# Minibinder design against a Capnocytophaga alcohol dehydrogenase domain protein

The target was a Capnocytophaga protein containing an alcohol dehydrogenase catalytic domain, possibly represented here by just one domain. Its site combined largely hydrophobic strands with surrounding loops bearing both greasy and charged side chains.

Target sequence: MKAIVIYQAGDAHQLQVEERPIPTLKEGWTLVKVKGFGINRSEIFTRQGHSPSVVFPCILGIECVGVVEATTSPTLRVGQTVVSLMGEMGRAFDGSYAEYTLLPNAQVYPITSSLIEQYRVPVAPEKVFALDEIVAAHQYVESSAGYGKVVVLN

Starting 92-residue minibinder: SKKKFLKRLRFKDLVKNAKDEKYQTKLIKAVAKDKKEEKELKSLMKKMQKQVDKMDTKDFSKEELLDTFGGFFFLLMFFMFKKGGDITEDDD

In silico complex, binder last:
């Protein structure tokens, strides 16, 4: 899978686009096929080496929307659209800056079909990037005084 | 009206009001099409709030937590808007 790995703190160029194995499912976890995520200033802060609890190398990303690929949860099903936010995602364990991410069952939340009707709210992100454009996405957020959300789509 | 509120909605408003319960209620009522969806969104927001409240403040400022929570709600609404529409164009 395509994934963004960081090995040391620094500027946006420290984010490396790599081919990595898809994470192996383990008890208590769910494998999520990532549909997208926002870029957060906290991730820039972590990239710069200002998050003492984060150990490199890692895959950043503290939020995602995605689809269940495989799960050990008795309440989740393959094909469900799910969201996850914060916890140790992109910190103590690899995060959303990848095509797939492995997440604890307790922080994977299904979105029902009634909530995923795509035409109800007329807001758009300020800018959209592809996963392999992650360096440009970070540079954009760092250089922008904008008040909009920057999103990466897989 | 719900449509007027949603049409004026900006990312900065979501961030600024991320922990304001009255604002969250107004947002949920504007987005939800019925009371079933209101309950589901309220439940989801409570789970997200609990997750945010567990975060170690050593690594996050209050502003970063509000930014992340508001940004996540925007991301959720974005996936509720359009399937990967032509949003790569900047509206400068």
């Amino acid at each position: 899978m395509k994934a963004i790995v960081i090995y040391q703190a620094g500027d946006a160029h420290q984010l490396q686009v790599e081919e990595r194995p898809i994470p192996t499912l383990k008890e208590g976890w769910t494998l999520v096929k990532v549909k997208g995520f926002g870029i957060n200033r906290s991730e820039i802060f972590t990239r710069q080496g200002h998050s003492p609890s984060v150990v490199f190398p890692c895959i950043l990303g503290i939020e995602c929307v995605g689809v269940v690929e495989a799960t050990t949860s008795p309440t989740l099903r393959v094909g469900q659209t799910v969201v996850s936010l914060m916890g140790e995602m992109g910190r103590a364990f690899d995060g959303s800056y990848a095509e797939y991410t492995l997440l604890p069952n307790a922080q994977v939340y299904p979105i029902t079909s009634s909530l995923i009707e795509q035409y109800r709210v007329p807001v758009a992100p300020e800018k959209v990037f592809a996963l392999d454009e992650i360096v440009a996405a970070h540079q954009y957020v760092e250089s922008s005084a904008g008040y909009g959300k920057v999103v990466v789509l897989n | 009206s719900k449509k007027k509120f949603l049409k004026r909605l900006r990312f900065k408003d979501l961030v600024k009001n991320a922990k304001d319960e009255k604002y969250q209620t107004k947002l949920i009522k504007a987005v939800a099409k019925d009371k079933k969806e209101e309950k589901e969104l309220k439940s989801l927001m409570k789970k997200m709030q609990k997750q945010v409240d567990k975060m170690d403040t050593k690594d996050f400022s209050k502003e970063e937590l509000l930014d992340t929570f508001g940004g996540f709600f925007f991301l959720l609404m974005f996936f509720m808007f359009k399937k990967g529409g032509d949003i790569t164009e900047d509206d400068d």

Nothing was assayed; all structures and effects on binding were predicted. Each step mutated the best binder so far, called the template.

## 1. Phenylalanine 78 to leucine, phenylalanine 79 to proline

In the binder's fifth helix, Phe78 contacted target Pro125, Val151 and Leu153, and Phe79 target Lys35, Gly36, Val65 and Leu153. The variant was predicted to bind about as tightly as the template, which stayed. Both replacements traded those partners for target Ile116, which Leu78 only grazed. A new salt bridge from binder Asp67 to target Arg41 may have compensated.

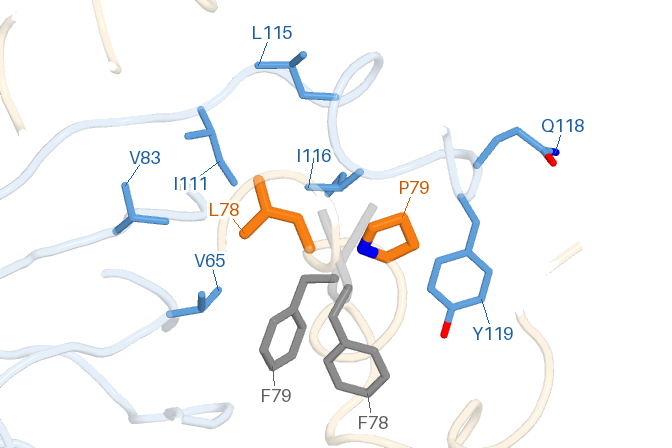
Leucine 78 and proline 79 (orange, old side chains gray) with target residues (blue) including Val65, Leu115 and Ile116. In every panel, a dashed line is a polar contact in that particular model; only those that persist from model to model count as bonds in the text.

## 2. Methionine 48 to leucine, methionine 80 to phenylalanine

Met48, in helix four, lay against target Leu85 and Tyr109; Met80, in helix five, against target Leu115. The modelled variant associated more readily and became the template. Leu48 kept the same partners, while Phe80 reached target Val65, Thr81, Val83, Ile111 and Ser113. The ring plausibly filled this mostly hydrophobic patch better, though neither mutation was tested alone.

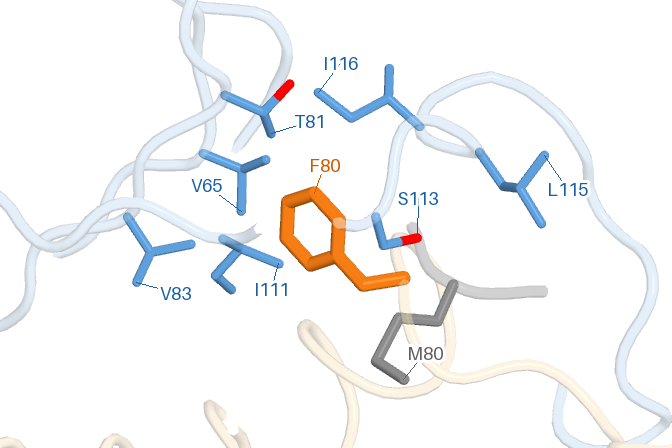
Methionine 80 to phenylalanine, with target Val65, Thr81, Val83 and Ile111.

## 3. Glutamine 51 to phenylalanine, phenylalanine 79 to leucine

Gln51, in helix four, only skimmed the target around Met86 and Gln107; Phe79 touched target Val65 and Leu153. For predicted binding, the pair was strongly detrimental. Phe51 met target Gly87 and Gln107, but Leu79 retained only Val65, and binder Phe80 lost target Val65 and Thr81. Looser hydrophobic packing may have outweighed the added ring.

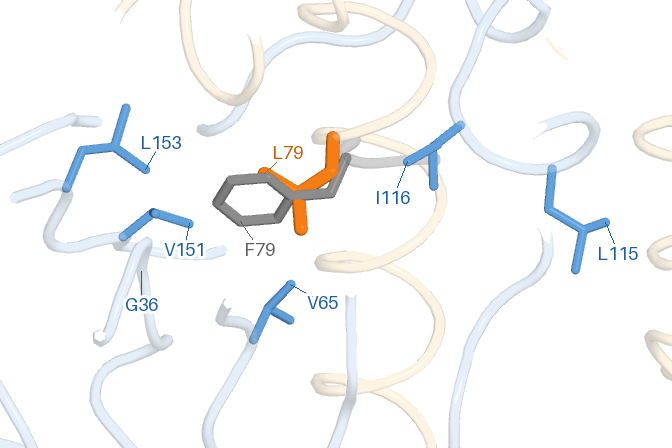
Phenylalanine 79 to leucine, with target Val65, Val151 and Leu153.

## 4. Phenylalanine 11 to tyrosine, phenylalanine 79 to alanine

Phe11, in helix two, rested on target Gly148 and Lys149, and Phe79 on target Val65 and Leu153. The computed comparison came out worse than the template. Tyr11 added target Tyr147, whereas Ala79 merely brushed target Ile116. The packing lost at 79 was the likelier cost.

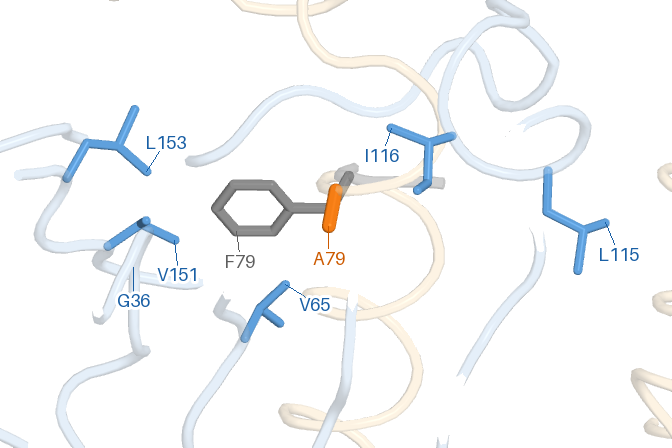
Phenylalanine 79 to alanine, with target Val65, Ile116 and Leu153.

## 5. Phenylalanine 74 to valine, phenylalanine 78 to tryptophan

In helix five, Phe74 covered target Val123, Ala124, Pro125 and Lys149, and Phe78 target Tyr119, Pro125, Val151 and Leu153. Predicted association seemed to hold, and the template was kept. Val74 retained Val123 and Lys149; Trp78 exchanged Tyr119 for target Val128. This surface apparently accommodated a larger ring without a net gain for the pair.

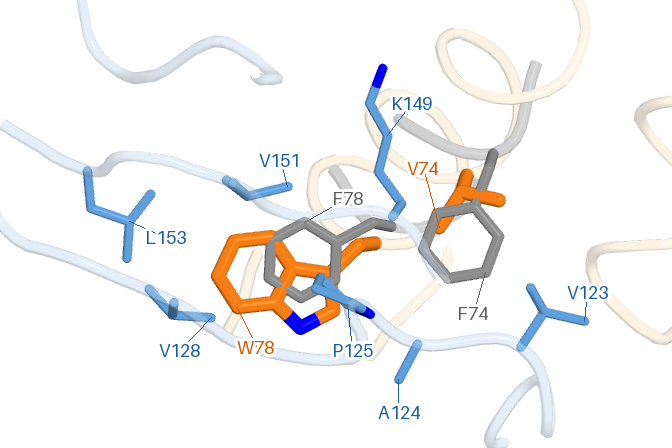
Valine 74 and tryptophan 78, with target Val123, Pro125, Val128 and Leu153.

## 6. Phenylalanine 11 to tyrosine, phenylalanine 73 to isoleucine

Phe11 touched target Gly148 and Lys149; Phe73, in helix five, had no consistent target partner. With both mutations, affinity was expected to rise, and the variant became the template. Tyr11 again added target Tyr147, and binder Met77 gained target Val123. Tyrosine may have suited this partly polar loop, while Ile73, still without a partner, could have helped indirectly.

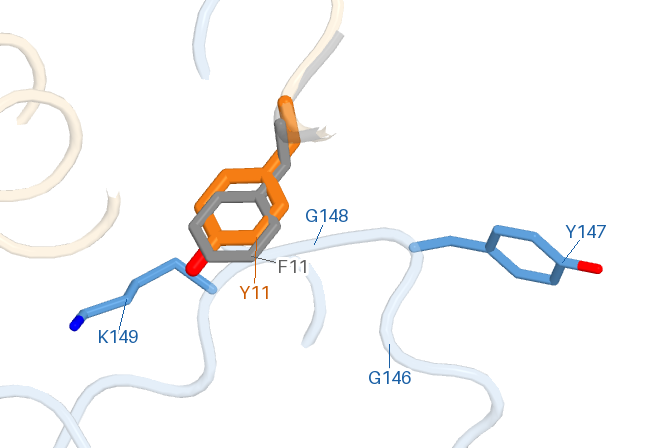
Phenylalanine 11 to tyrosine, with target Tyr147, Gly148 and Lys149.

## 7. Leucine 44 to lysine, glycine 71 to glutamine

Leu44, in helix four, lay on target Tyr109 and Ile111; the backbone of Gly71, in helix five, hydrogen-bonded to target Lys149. The result was predicted to be a much looser binder, and it could not be placed reliably on the target. Charge against a hydrophobic patch, or crowding where glycine had allowed a close approach, could have been responsible.

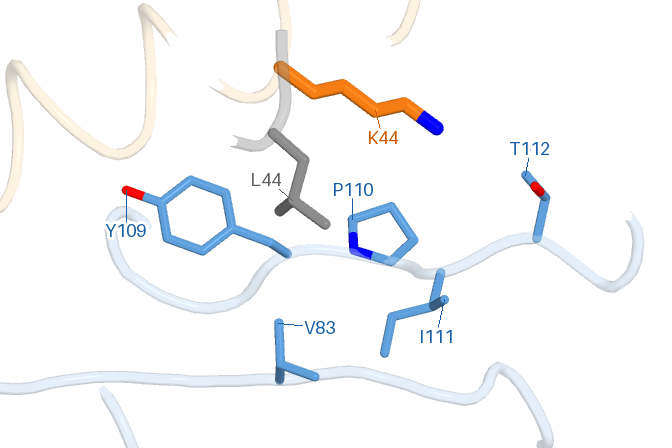
Leucine 44 to lysine, with target Val83, Tyr109 and Ile111.

## 8. Methionine 55 to glutamate, phenylalanine 74 to serine

Met55, in helix four, contacted target Met86 and Gly87; Phe74 contacted target Val123, Ala124 and Lys149. This variant was predicted to associate more readily and became the template. Glu55 kept Met86 and hydrogen-bonded to the Gly87 backbone, despite the nearby like charge of target Glu88. Ser74 made little contact, but binder Leu9 and Leu14 now reached Val123, perhaps using the vacated space. Either mutation could have contributed.

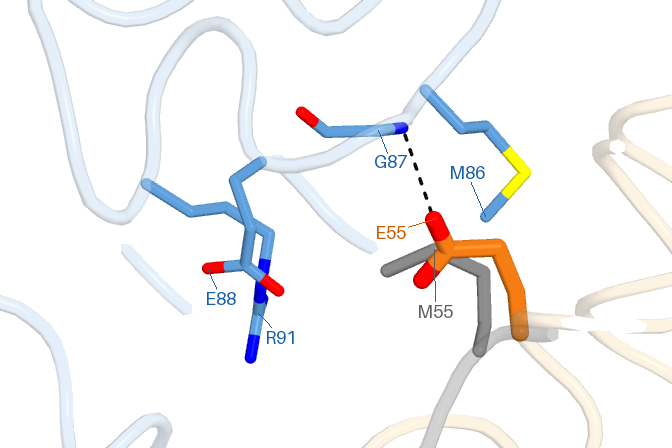
Methionine 55 to glutamate, with target Met86, Gly87 and Glu88.

## 9. Glutamate 55 to proline, phenylalanine 78 to lysine

Glu55 engaged target Met86 and Gly87, and Phe78 target Val121, Pro125, Val151 and Leu153. The mutations were highly detrimental to modelled binding. Pro55 had no lasting contact, and Lys78 kept only Pro125. Proline may have strained helix four, and lysine probably suited the nonpolar surface poorly.

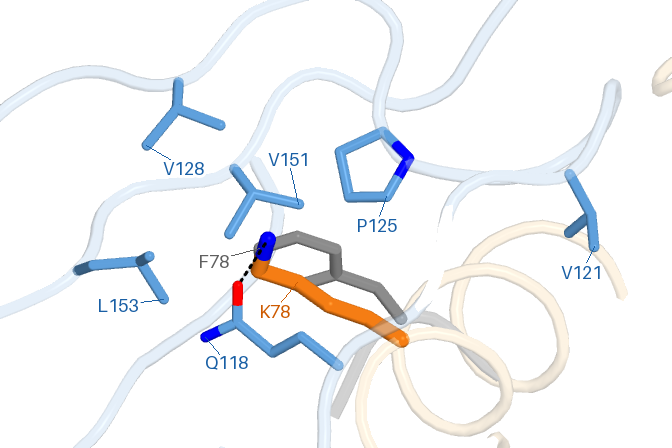
Phenylalanine 78 to lysine, with target Val121, Pro125, Val151 and Leu153.

## 10. Phenylalanine 60 to methionine, phenylalanine 79 to valine

Phe60, in a loop, touched target Ser42, Met86 and Arg91. Phe79 touched target Lys35, Gly36, Val65, Leu115 and Leu153, and shared a backbone hydrogen bond with target Ile116. Against the template, predicted binding was worse. Met60 kept only Ser42, and Val79 scarcely reached Val65, suggesting that neither could cover a ring's footprint.

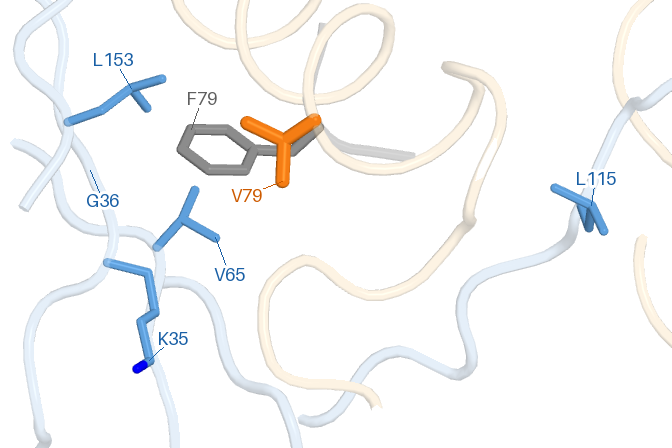
Phenylalanine 79 to valine, with target Lys35, Val65, Leu115 and Leu153.

## 11. Tyrosine 11 to phenylalanine, glutamate 55 to methionine

Tyr11 lay along target Tyr147, Gly148 and Lys149, while Glu55 touched target Met86 and hydrogen-bonded to Gly87. With these reversions, modelled association seemed to deteriorate. Phe11 kept the same partners; Met55 touched both of its neighbours but lacked the hydrogen bond. That bond, the tyrosine hydroxyl, or both may have mattered.

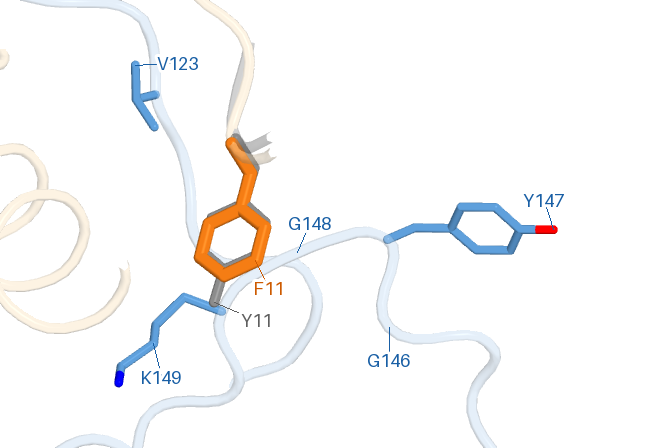
Tyrosine 11 to phenylalanine, with target Tyr147, Gly148 and Lys149.

## 12. Tyrosine 11 to phenylalanine, phenylalanine 80 to methionine

Tyr11 occupied the target's Tyr147 loop, and Phe80 spanned target Val65, Thr81, Val83, Ile111 and Ser113 through Leu115. Affinity was predicted to fall. Phe11 preserved its contacts, but Met80 retained only Leu115 and the binder shifted position. This supported an anchoring role for Phe80 without isolating it.

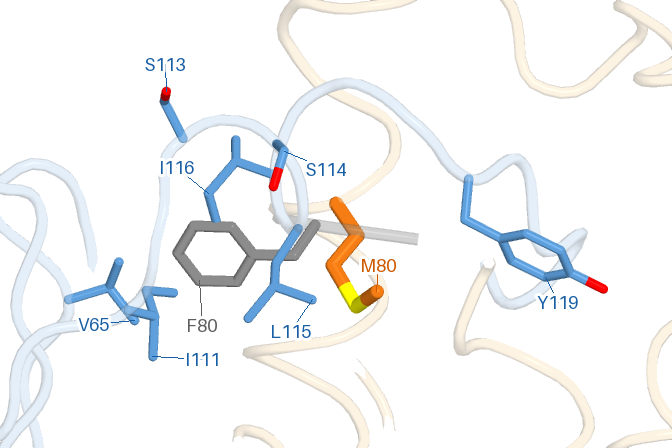
Phenylalanine 80 to methionine, with target Val65, Ile111 and Leu115.

## 13. Phenylalanine 81 to lysine, lysine 82 to aspartate

In the loop after helix five, Phe81 contacted target Ser113 and Pro122, and Lys82 target Ile116. The model made this variant a looser binder than the template. Lys81 lay against target Arg120, Asp82 made only glancing contacts, and binder Glu40 lost its hydrogen bond to target Thr112. Trading a ring for a positive charge beside arginine was plausibly unfavorable.

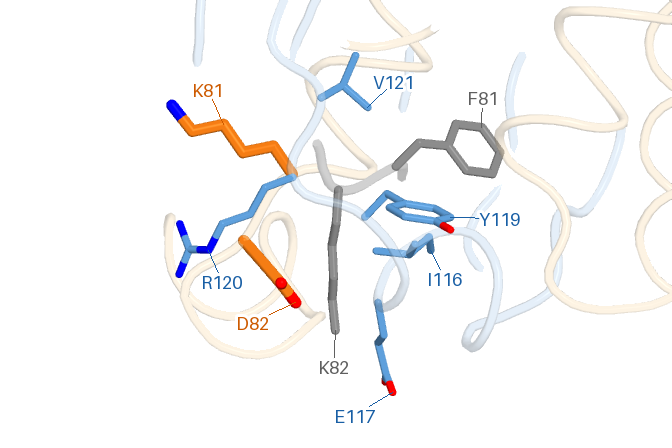
Lysine 81 and aspartate 82, with target Ile116, Glu117 and Arg120, the old binder overlaid on the new pose.

## 14. Leucine 75 to phenylalanine, lysine 82 to leucine

Leu75, in helix five, sat against target Phe37, Val65 and Val151, and Lys82 against target Ile116. The variant was computed to associate less readily. Phe75 added target Gly36 and Lys149, and Leu82 moved to target Leu115 and Val121. These contacts did not explain the decline, though binder Leu6 lost target Pro122, perhaps reflecting crowding.

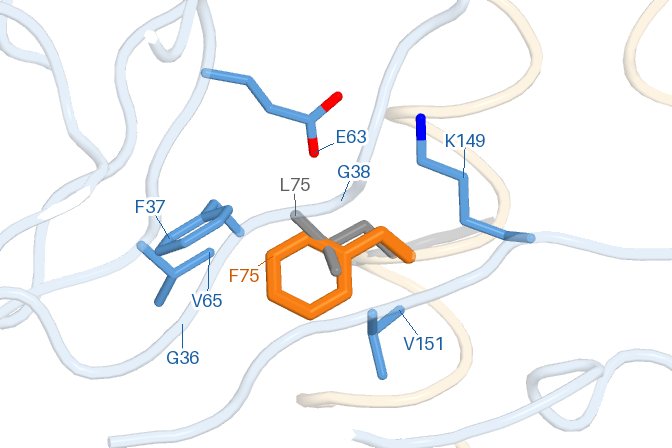
Leucine 75 to phenylalanine, with target Phe37, Val65, Lys149 and Val151.

## 15. Phenylalanine 78 to glutamate, phenylalanine 81 to isoleucine

Phe78 covered target Val121, Pro125, Val151 and Leu153, and Phe81 target Ser113 and Pro122. For predicted binding, the pair was severely detrimental. Glu78 kept only Pro125, and Ile81 moved to Val121. Together with step 9, this suggested that the surface facing position 78 disfavored either charge.

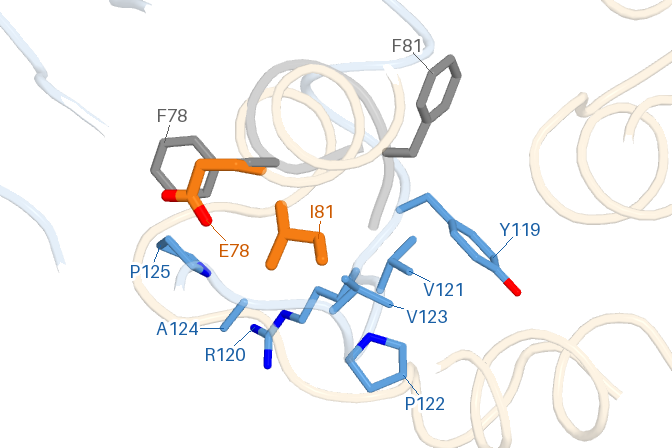
Glutamate 78 and isoleucine 81, with target Val121, Pro122 and Pro125, the old binder overlaid on the new pose.

## What the predictions favored

The best design came from step 8 and carried Tyr11, Leu48, Glu55, Ile73, Ser74 and Phe80. It was predicted to bind far better than the start, with a confidently modelled interface.

Final sequence: SKKKFLKRLRYKDLVKNAKDEKYQTKLIKAVAKDKKEEKELKSLMKKLQKQVDKEDTKDFSKEELLDTFGGFISLLMFFFFKKGGDITEDDD

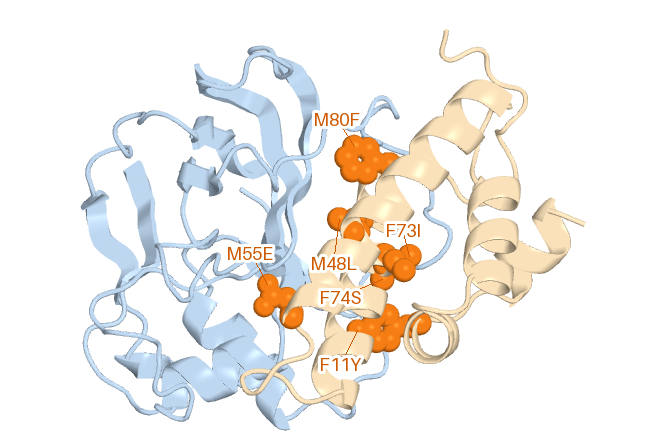
The final complex, target pale blue and binder pale orange, with side chains differing from the start as orange spheres.

The predictions favored a hydrophobic fifth helix against the target's strands: leucine at binder position 75, a nonpolar side chain at 78, and phenylalanine at 79 and 80, facing target Val65, Val83, Ile111, Val151 and Leu153. Position 74 needed no ring. Around this core, they favored binder Tyr11 on the target's Tyr147 loop, Leu44 and Leu48 on target Tyr109, Glu55 at the target's Gly87 backbone, Phe60 on target Met86, and Phe81 on target Pro122.

Because mutations came in pairs, individual preferences remained inferences. The largest predicted losses accompanied charge at binder position 78, Lys44 with Gln71, and Phe51 with Leu79. The predictions also discouraged extra bulk at 75, charges at 81 paired with acidic 82, and, once Phe80 was present, any smaller side chain tried at 79.